Let's begin with a tyrosine. It sits on a helix of our target, a NifU family protein from an Anaerolineae bacterium, and three residues of our starting minibinder gather around it.

Here is the target: MNDQTTPIPDLTVEQLVDLISHQIEVSHGGWVEFVEYDGKTLQVRLQGACVGCPMSQYTLAMGIGQTVKQYFPELEFVQAVP

And here is the 83-residue binder: SNLDIFEEEVEEIEREIERAKSPEEVMERLMDFMDRAYKAVKSDEDRRALIRILRRLRDALERRGFSHAAIGLSPHIFVLERQ

Predicted complex (target, then binder):
């Protein structure tokens, strides 16, 4: 069965998070810092307008988690760290 | 494109966004749709069709006033455009 035929970008998880963070920054005024990725859990830190924002769940789950998982399907968890 | 099978569902999601009282009411539907739509992408034509659909949904979220949910779609559009 054909999976997605578009090649996965030649980026690391950190590089992908940095690109996503830049898009959020220009749209929202907050950004997301990569902390660590162990192959299953992605740890990030919310910064700027994202800190304390009641809508940060959309940034973490849909903006970062779902986007990264399309290119790194081993991803299981995304966590914000202090 | 392979994304044509989703046209009726996208119209339904747009209507759900218009009547939603909060973005939480549509978040699960949006994430489920995107997972299925990504699996249907097999060609550049499909990828461009998905970009157009996501822009429609982001616009609907913005028109409804759900700007933070709309921001959640921007990374998907950005990454798809880079392929």
């Amino acid at each position: 069965m054909n999976d997605q035929t578009t090649p996965i970008p030649d980026l690391t998880v950190e590089q992908l998070v940095d690109l996503i963070s830049h898009q959020i920054e220009v749209s929202h005024g907050g950004w997301v810092e990569f902390v660590e990725y162990d192959g299953k859990t992605l740890q990030v830190r919310l910064q700027g307008a994202c800190v304390g924002c009641p809508m940060s769940q959309y940034t973490l789950a849909m903006g970062i988690g779902q986007t990264v998982k399309q290119y790194f399907p081993e991803l299981e968890f995304v966590q914000a760290v202090p | 494109s392979n994304l044509d099978i989703f046209e009726e569902e996208v119209e339904e999601i747009e209507r759900e966004i218009e009547r939603a009282k909060s973005p939480e009411e549509v978040m699960e539907r949006l994430m489920d749709f995107m997972d299925r739509a990504y699996k249907a992408v097999k060609s550049d034509e499909d990828r461009r069709a998905l970009i157009r659909i996501l822009r429609r949904l982001r616009d609907a979220l913005e028109r409804r006033g759900f700007s933070h949910a709309a921001i959640g779609l921007s990374p998907h559009i950005f990454v798809l455009e880079r392929q």

All structures and outcomes here are computed rather than measured, so read every effect on binding as a prediction.

That tyrosine is target Y58. The binder's second helix runs past it toward target M62, Q66 and Q70, while its fourth helix reaches target L19, I20, T67 and Y71. Each trial changes the best design so far, which we'll call the current lead.

## Trial 1: Y38->F

Between the current lead and the Y38->F variant, the better predicted binder is the lead, by far. Binder Y38, in helix 2, rests against target Q70. Phenylalanine lacks only the hydroxyl, yet the variant cannot be placed reliably. Perhaps this polar neighborhood suits a polar tip.

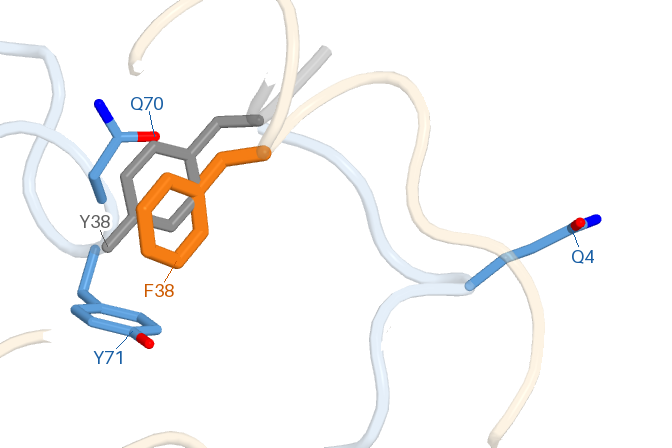
Binder Y38->F, with the old side chain gray, the new one orange, and target Q4, Q70 and Y71 blue. Dashes in these pictures mark polar contacts in a single prediction; the description keeps to bonds found in a majority of the models.

## Trial 2: M31->L

Carrying M31->L, the binder is predicted to bind far worse than the current lead. In helix 2, M31 touches target A61, M62 and Q66, with a backbone hydrogen bond to Q66. Leucine yields no trustworthy arrangement, possibly because its branched shape cannot follow flexible methionine.

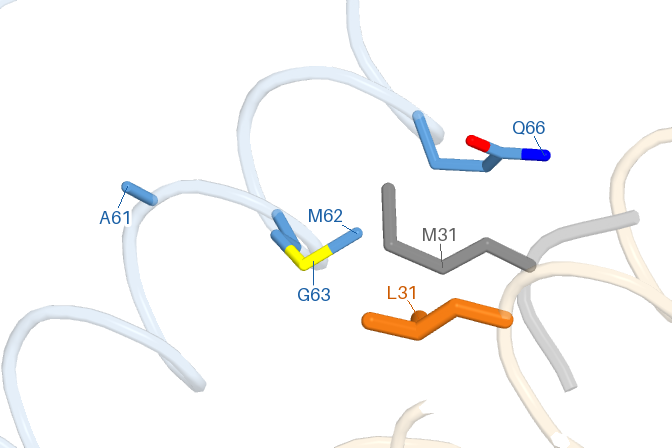
Binder M31->L beside target A61, M62, G63 and Q66.

## Trial 3: P23->A

With P23->A, the binder is expected to bind about as tightly. Both proline and alanine meet target Y58 from helix 2, so the ring seems dispensable for that contact. We keep proline.

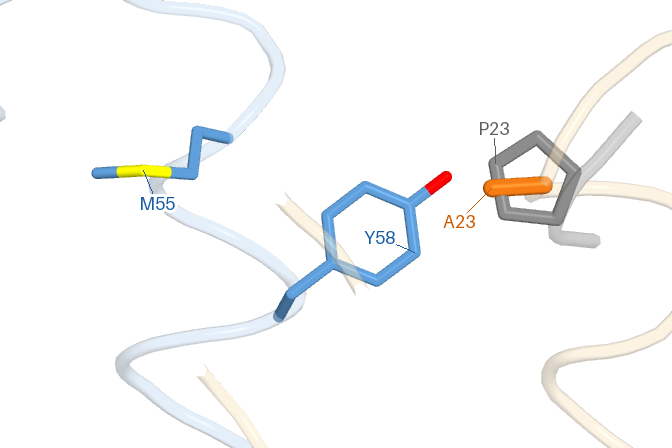
Binder P23->A with target M55 and Y58.

## Trial 4: K42->R

Here's the takeaway for K42->R: predicted binding holds steady. This loop position loses its backbone hydrogen bond to target T5, while binder R82 picks up target I8. These changes may cancel, or both may matter little. Lysine stays.

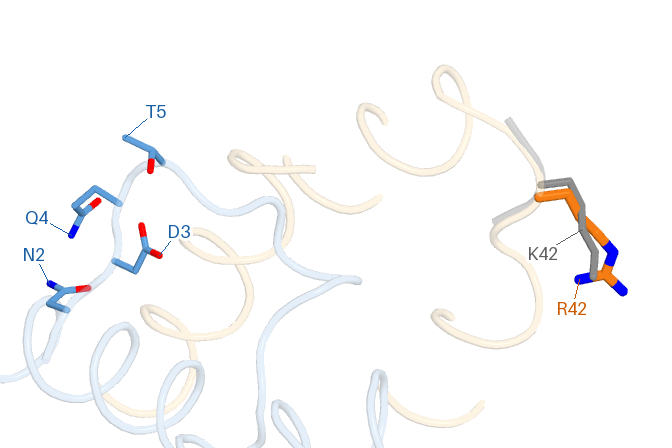
Binder K42->R near target N2, D3, Q4 and T5.

## Trial 5: P75->N

In our computational screen, P75->N is predicted to weaken binding sharply. Binder P75, in helix 4, nestles against target I20 and G63. Asparagine leaves the binder's placement uncertain; this spot probably prefers a compact, nonpolar residue.

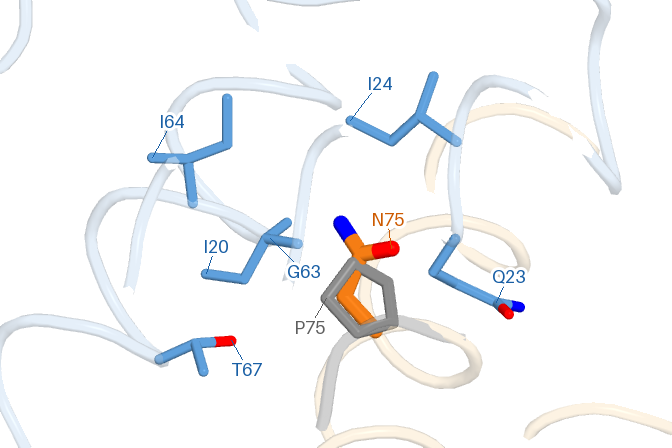
Binder P75->N among target I20, I24, G63 and T67.

## Trial 6: H76->L

The modelled affinity with H76->L trails that of the current lead. From helix 4, H76 lies against target Q66 and T67 and hydrogen-bonds to T67 and the M62 backbone. Leucine's side chain can make neither bond, a plausible cause, though we have no dependable structure to check.

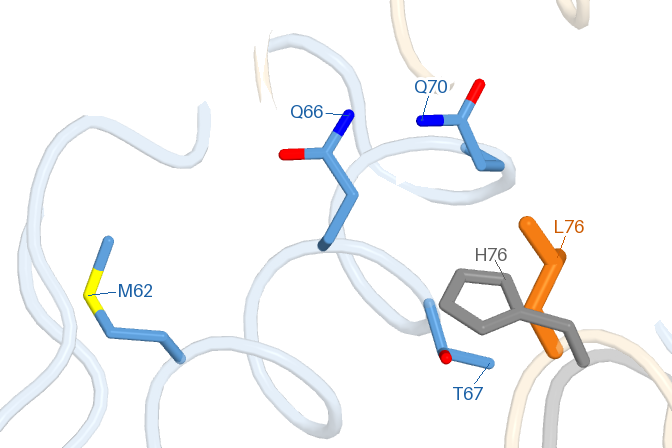
Binder H76->L with target M62, Q66, T67 and Q70.

## Trial 7: M27->F

Between the current lead and the M27->F variant, the better predicted binder is the variant, by far. In helix 2, methionine touches only target Y58. Phenylalanine also reaches Q57 and M62 and adds a backbone hydrogen bond to Y58, suggesting that its broad ring fills this surface better.

Elsewhere, binder P23 gains a backbone hydrogen bond to target Y58, and binder E24 and R82 meet target M55 and I8, respectively. Hydrogen bonds from binder E24 to target Y58 and binder D35 to target Q70 disappear. We carry F27 forward.

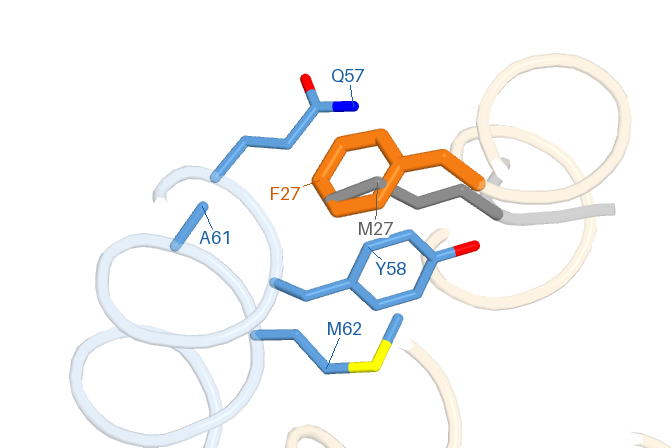
Binder M27->F beside target Q57, Y58, A61 and M62.

## Trial 8: F27->Y

Carrying F27->Y, the binder is predicted to bind far worse than the current lead. Tyrosine keeps target Q57 and Y58 but loses M62 and the backbone bond to Y58; binder R82 also leaves target I8. The added hydroxyl may be too bulky or polar here.

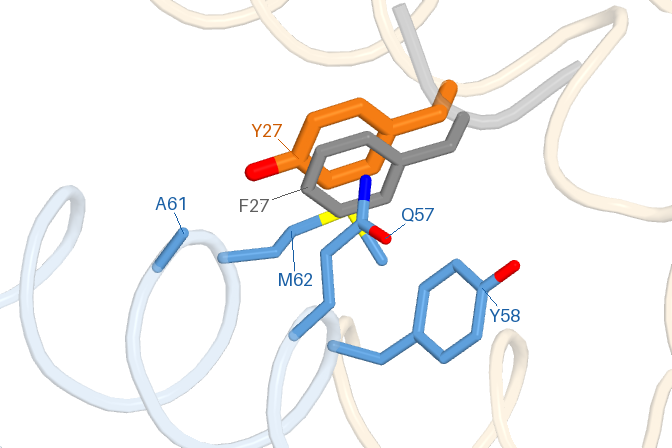
Binder F27->Y beside target Q57, Y58, A61 and M62.

## Trial 9: D35->V

With D35->V, the binder is expected to bind less tightly. Binder D35, in helix 2, hydrogen-bonds to target Q66, which valine merely grazes. Binder M31 loses its backbone bond to Q66 too, so that glutamine appears to want a polar partner.

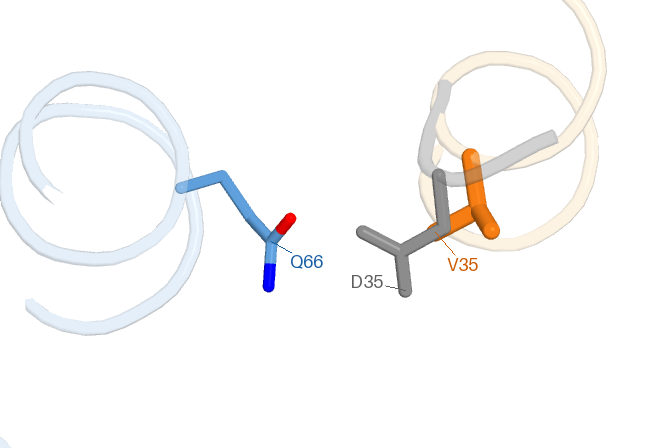
Binder D35->V with target Q66.

## Trial 10: S74->G

Here's the takeaway for S74->G: predicted binding improves. Both residues only brush target Q23, but neighboring binder P75 now reaches target I24. Removing the side chain may let helix 4 settle differently. G74 joins the current lead.

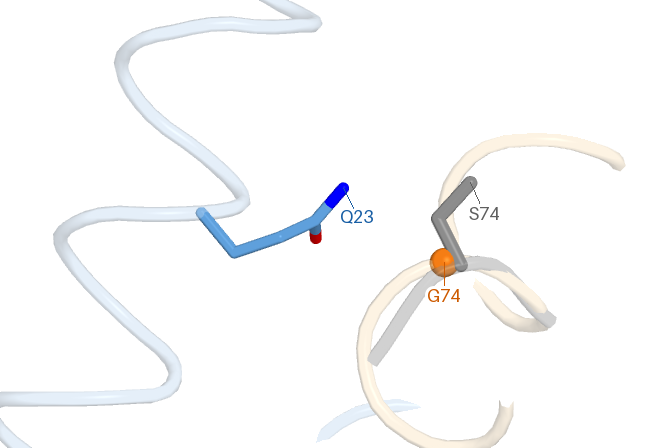
Binder S74->G near target Q23.

## Trial 11: L54->K

Our screen predicts that L54->K greatly weakens binding. Binder L54, in helix 3, has no lasting contact with the target, and the variant has no reliable placement, so contacts don't explain this. A charge here might disturb the binder's own core.

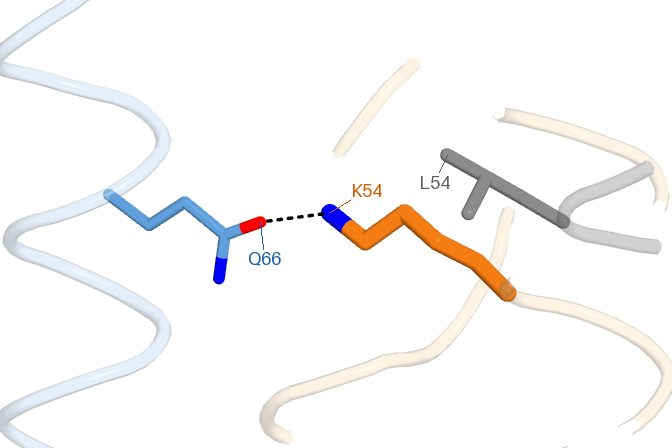
Binder L54->K with target Q66.

## Trial 12: L30->Q

The computed affinity with L30->Q falls far below that of the current lead. Binder L30, in helix 2, leans on target Y58, while glutamine holds no consistent contact. Binder P23 also loses target M55, binder M34 loses target M62, and binder F27 loses its backbone bond to Y58. A polar amide seems to unsettle the whole patch.

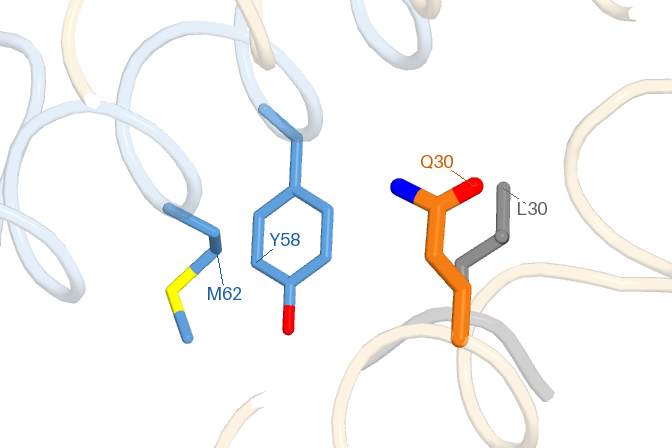
Binder L30->Q beside target Y58 and M62.

## Trial 13: A49->S

Between the current lead and the A49->S variant, neither is predicted to bind clearly better. This helix 3 position has no persistent target contact with either residue, which fits the outcome. Alanine stays.

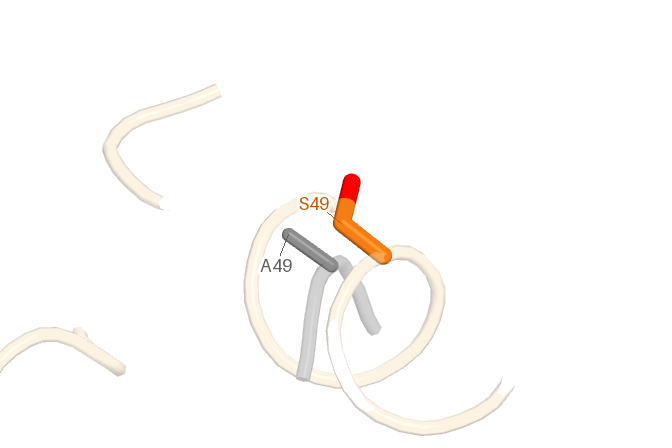
Binder A49->S, with no target residue close enough to draw.

## Trial 14: L30->N

Carrying L30->N, the binder is predicted to bind far worse than the current lead. Where leucine presses against target Y58, asparagine only skims Y58 and M62. Amides of two lengths have now fared poorly, suggesting a need for hydrophobic bulk.

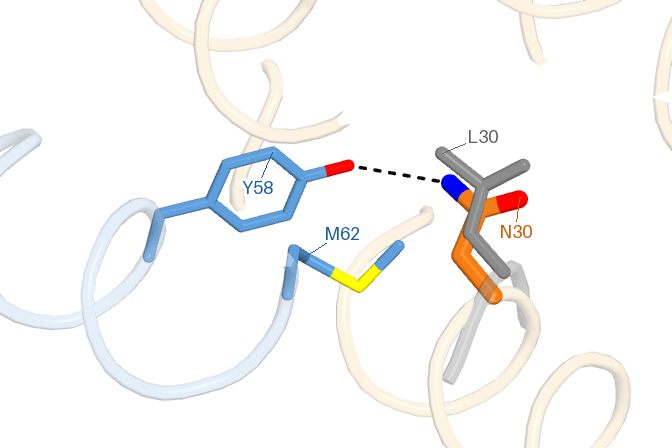
Binder L30->N beside target Y58 and M62.

## Trial 15: R82->L

With R82->L, the binder is expected to bind more tightly. At the end of helix 4, arginine touches target I8, whereas leucine just grazes target L19. Binder Q83 takes over I8, and binder M31 loses target A61. This exchange doesn't clearly explain the gain, though leucine may suit the nonpolar surroundings. We carry L82 forward.

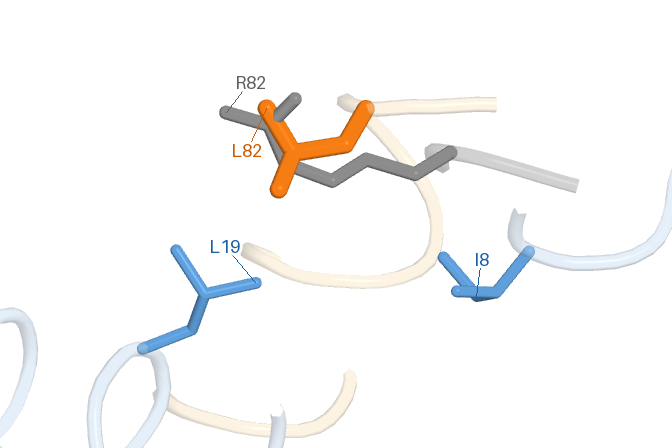
Binder R82->L with target I8 and L19.

## Trial 16: G72->N

Here's the takeaway for G72->N: predicted binding deteriorates badly. In helix 4, glycine scarcely meets target Y58, M62 and G63; asparagine contacts all three, plus T59. Binder F27 and M31 gain target A61, and binder I71 gains target S27.

But binder P75 loses target I24, G63 and T67. The added side chain probably props the helix away from its seat, a reminder that new contacts can cost more valuable ones.

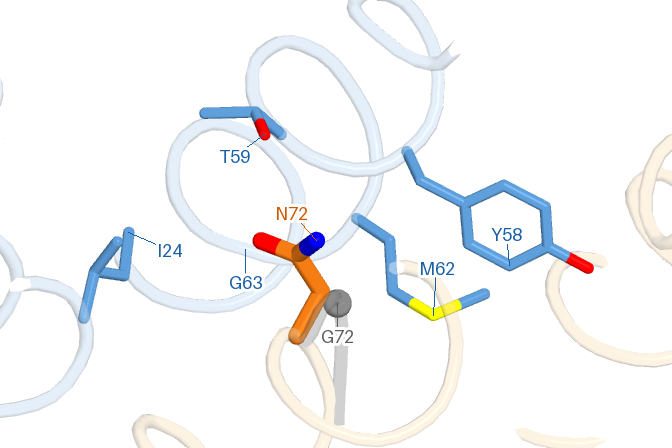
Binder G72->N among target I24, Y58, T59, M62 and G63.

## Trial 17: F27->I

Our screen predicts that F27->I weakens binding. Isoleucine retains target Y58 and M62 but gives up Q57 and the backbone bond to Y58. That tyrosine also loses its backbone bond with binder P23 and its packing with binder L30 and A69.

Binder E24 regains a hydrogen bond to target Y58, and binder M31 regains target A61, apparently without compensating. A branched side chain seems a poor substitute for the flat ring.

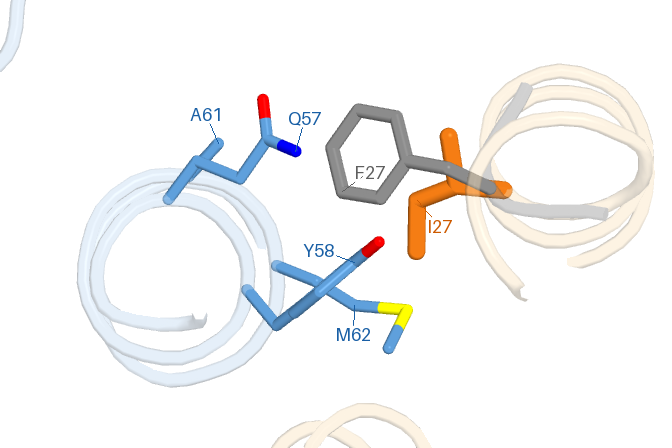
Binder F27->I beside target Q57, Y58, A61 and M62.

## What this target wants

The best design carries three replacements, M27->F + S74->G + R82->L. It is predicted to bind far better than the start, with a confidently modelled interface.

Here is its sequence: SNLDIFEEEVEEIEREIERAKSPEEVFERLMDFMDRAYKAVKSDEDRRALIRILRRLRDALERRGFSHAAIGLGPHIFVLELQ

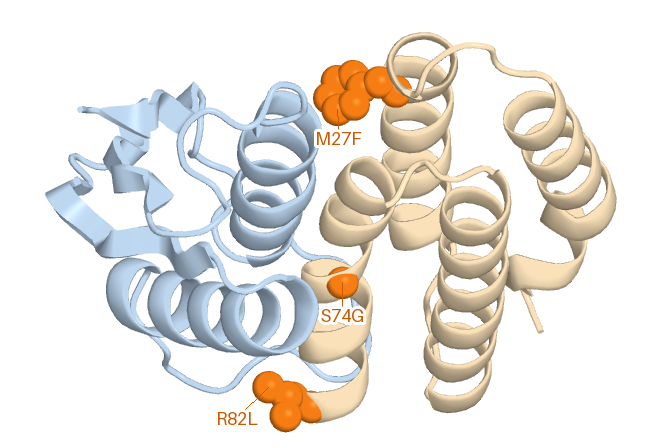
The final complex, with the target pale blue, the binder pale orange, and M27->F + S74->G + R82->L marked by orange spheres.

On binder helix 2, the predictions favor a hydrophobic cluster around target Y58 and M62: phenylalanine at 27, leucine at 30 and methionine at 31. Farther along, they favor polar groups, with binder D35 bonding to target Q66 and binder Y38 resting on target Q70.

On binder helix 4, they favor a close fit: glycines at 72 and 74, proline at 75 against target I20 and I24, and a hydrogen-bonding histidine at 76. Leucine is preferred over arginine at 82.

They steer us away from amides at binder positions 30, 72 and 75, tyrosine or isoleucine at 27, and lysine at 54. They also warn against making everything greasy, since binder positions 35, 38 and 76 each fare better in the models with their polar groups intact.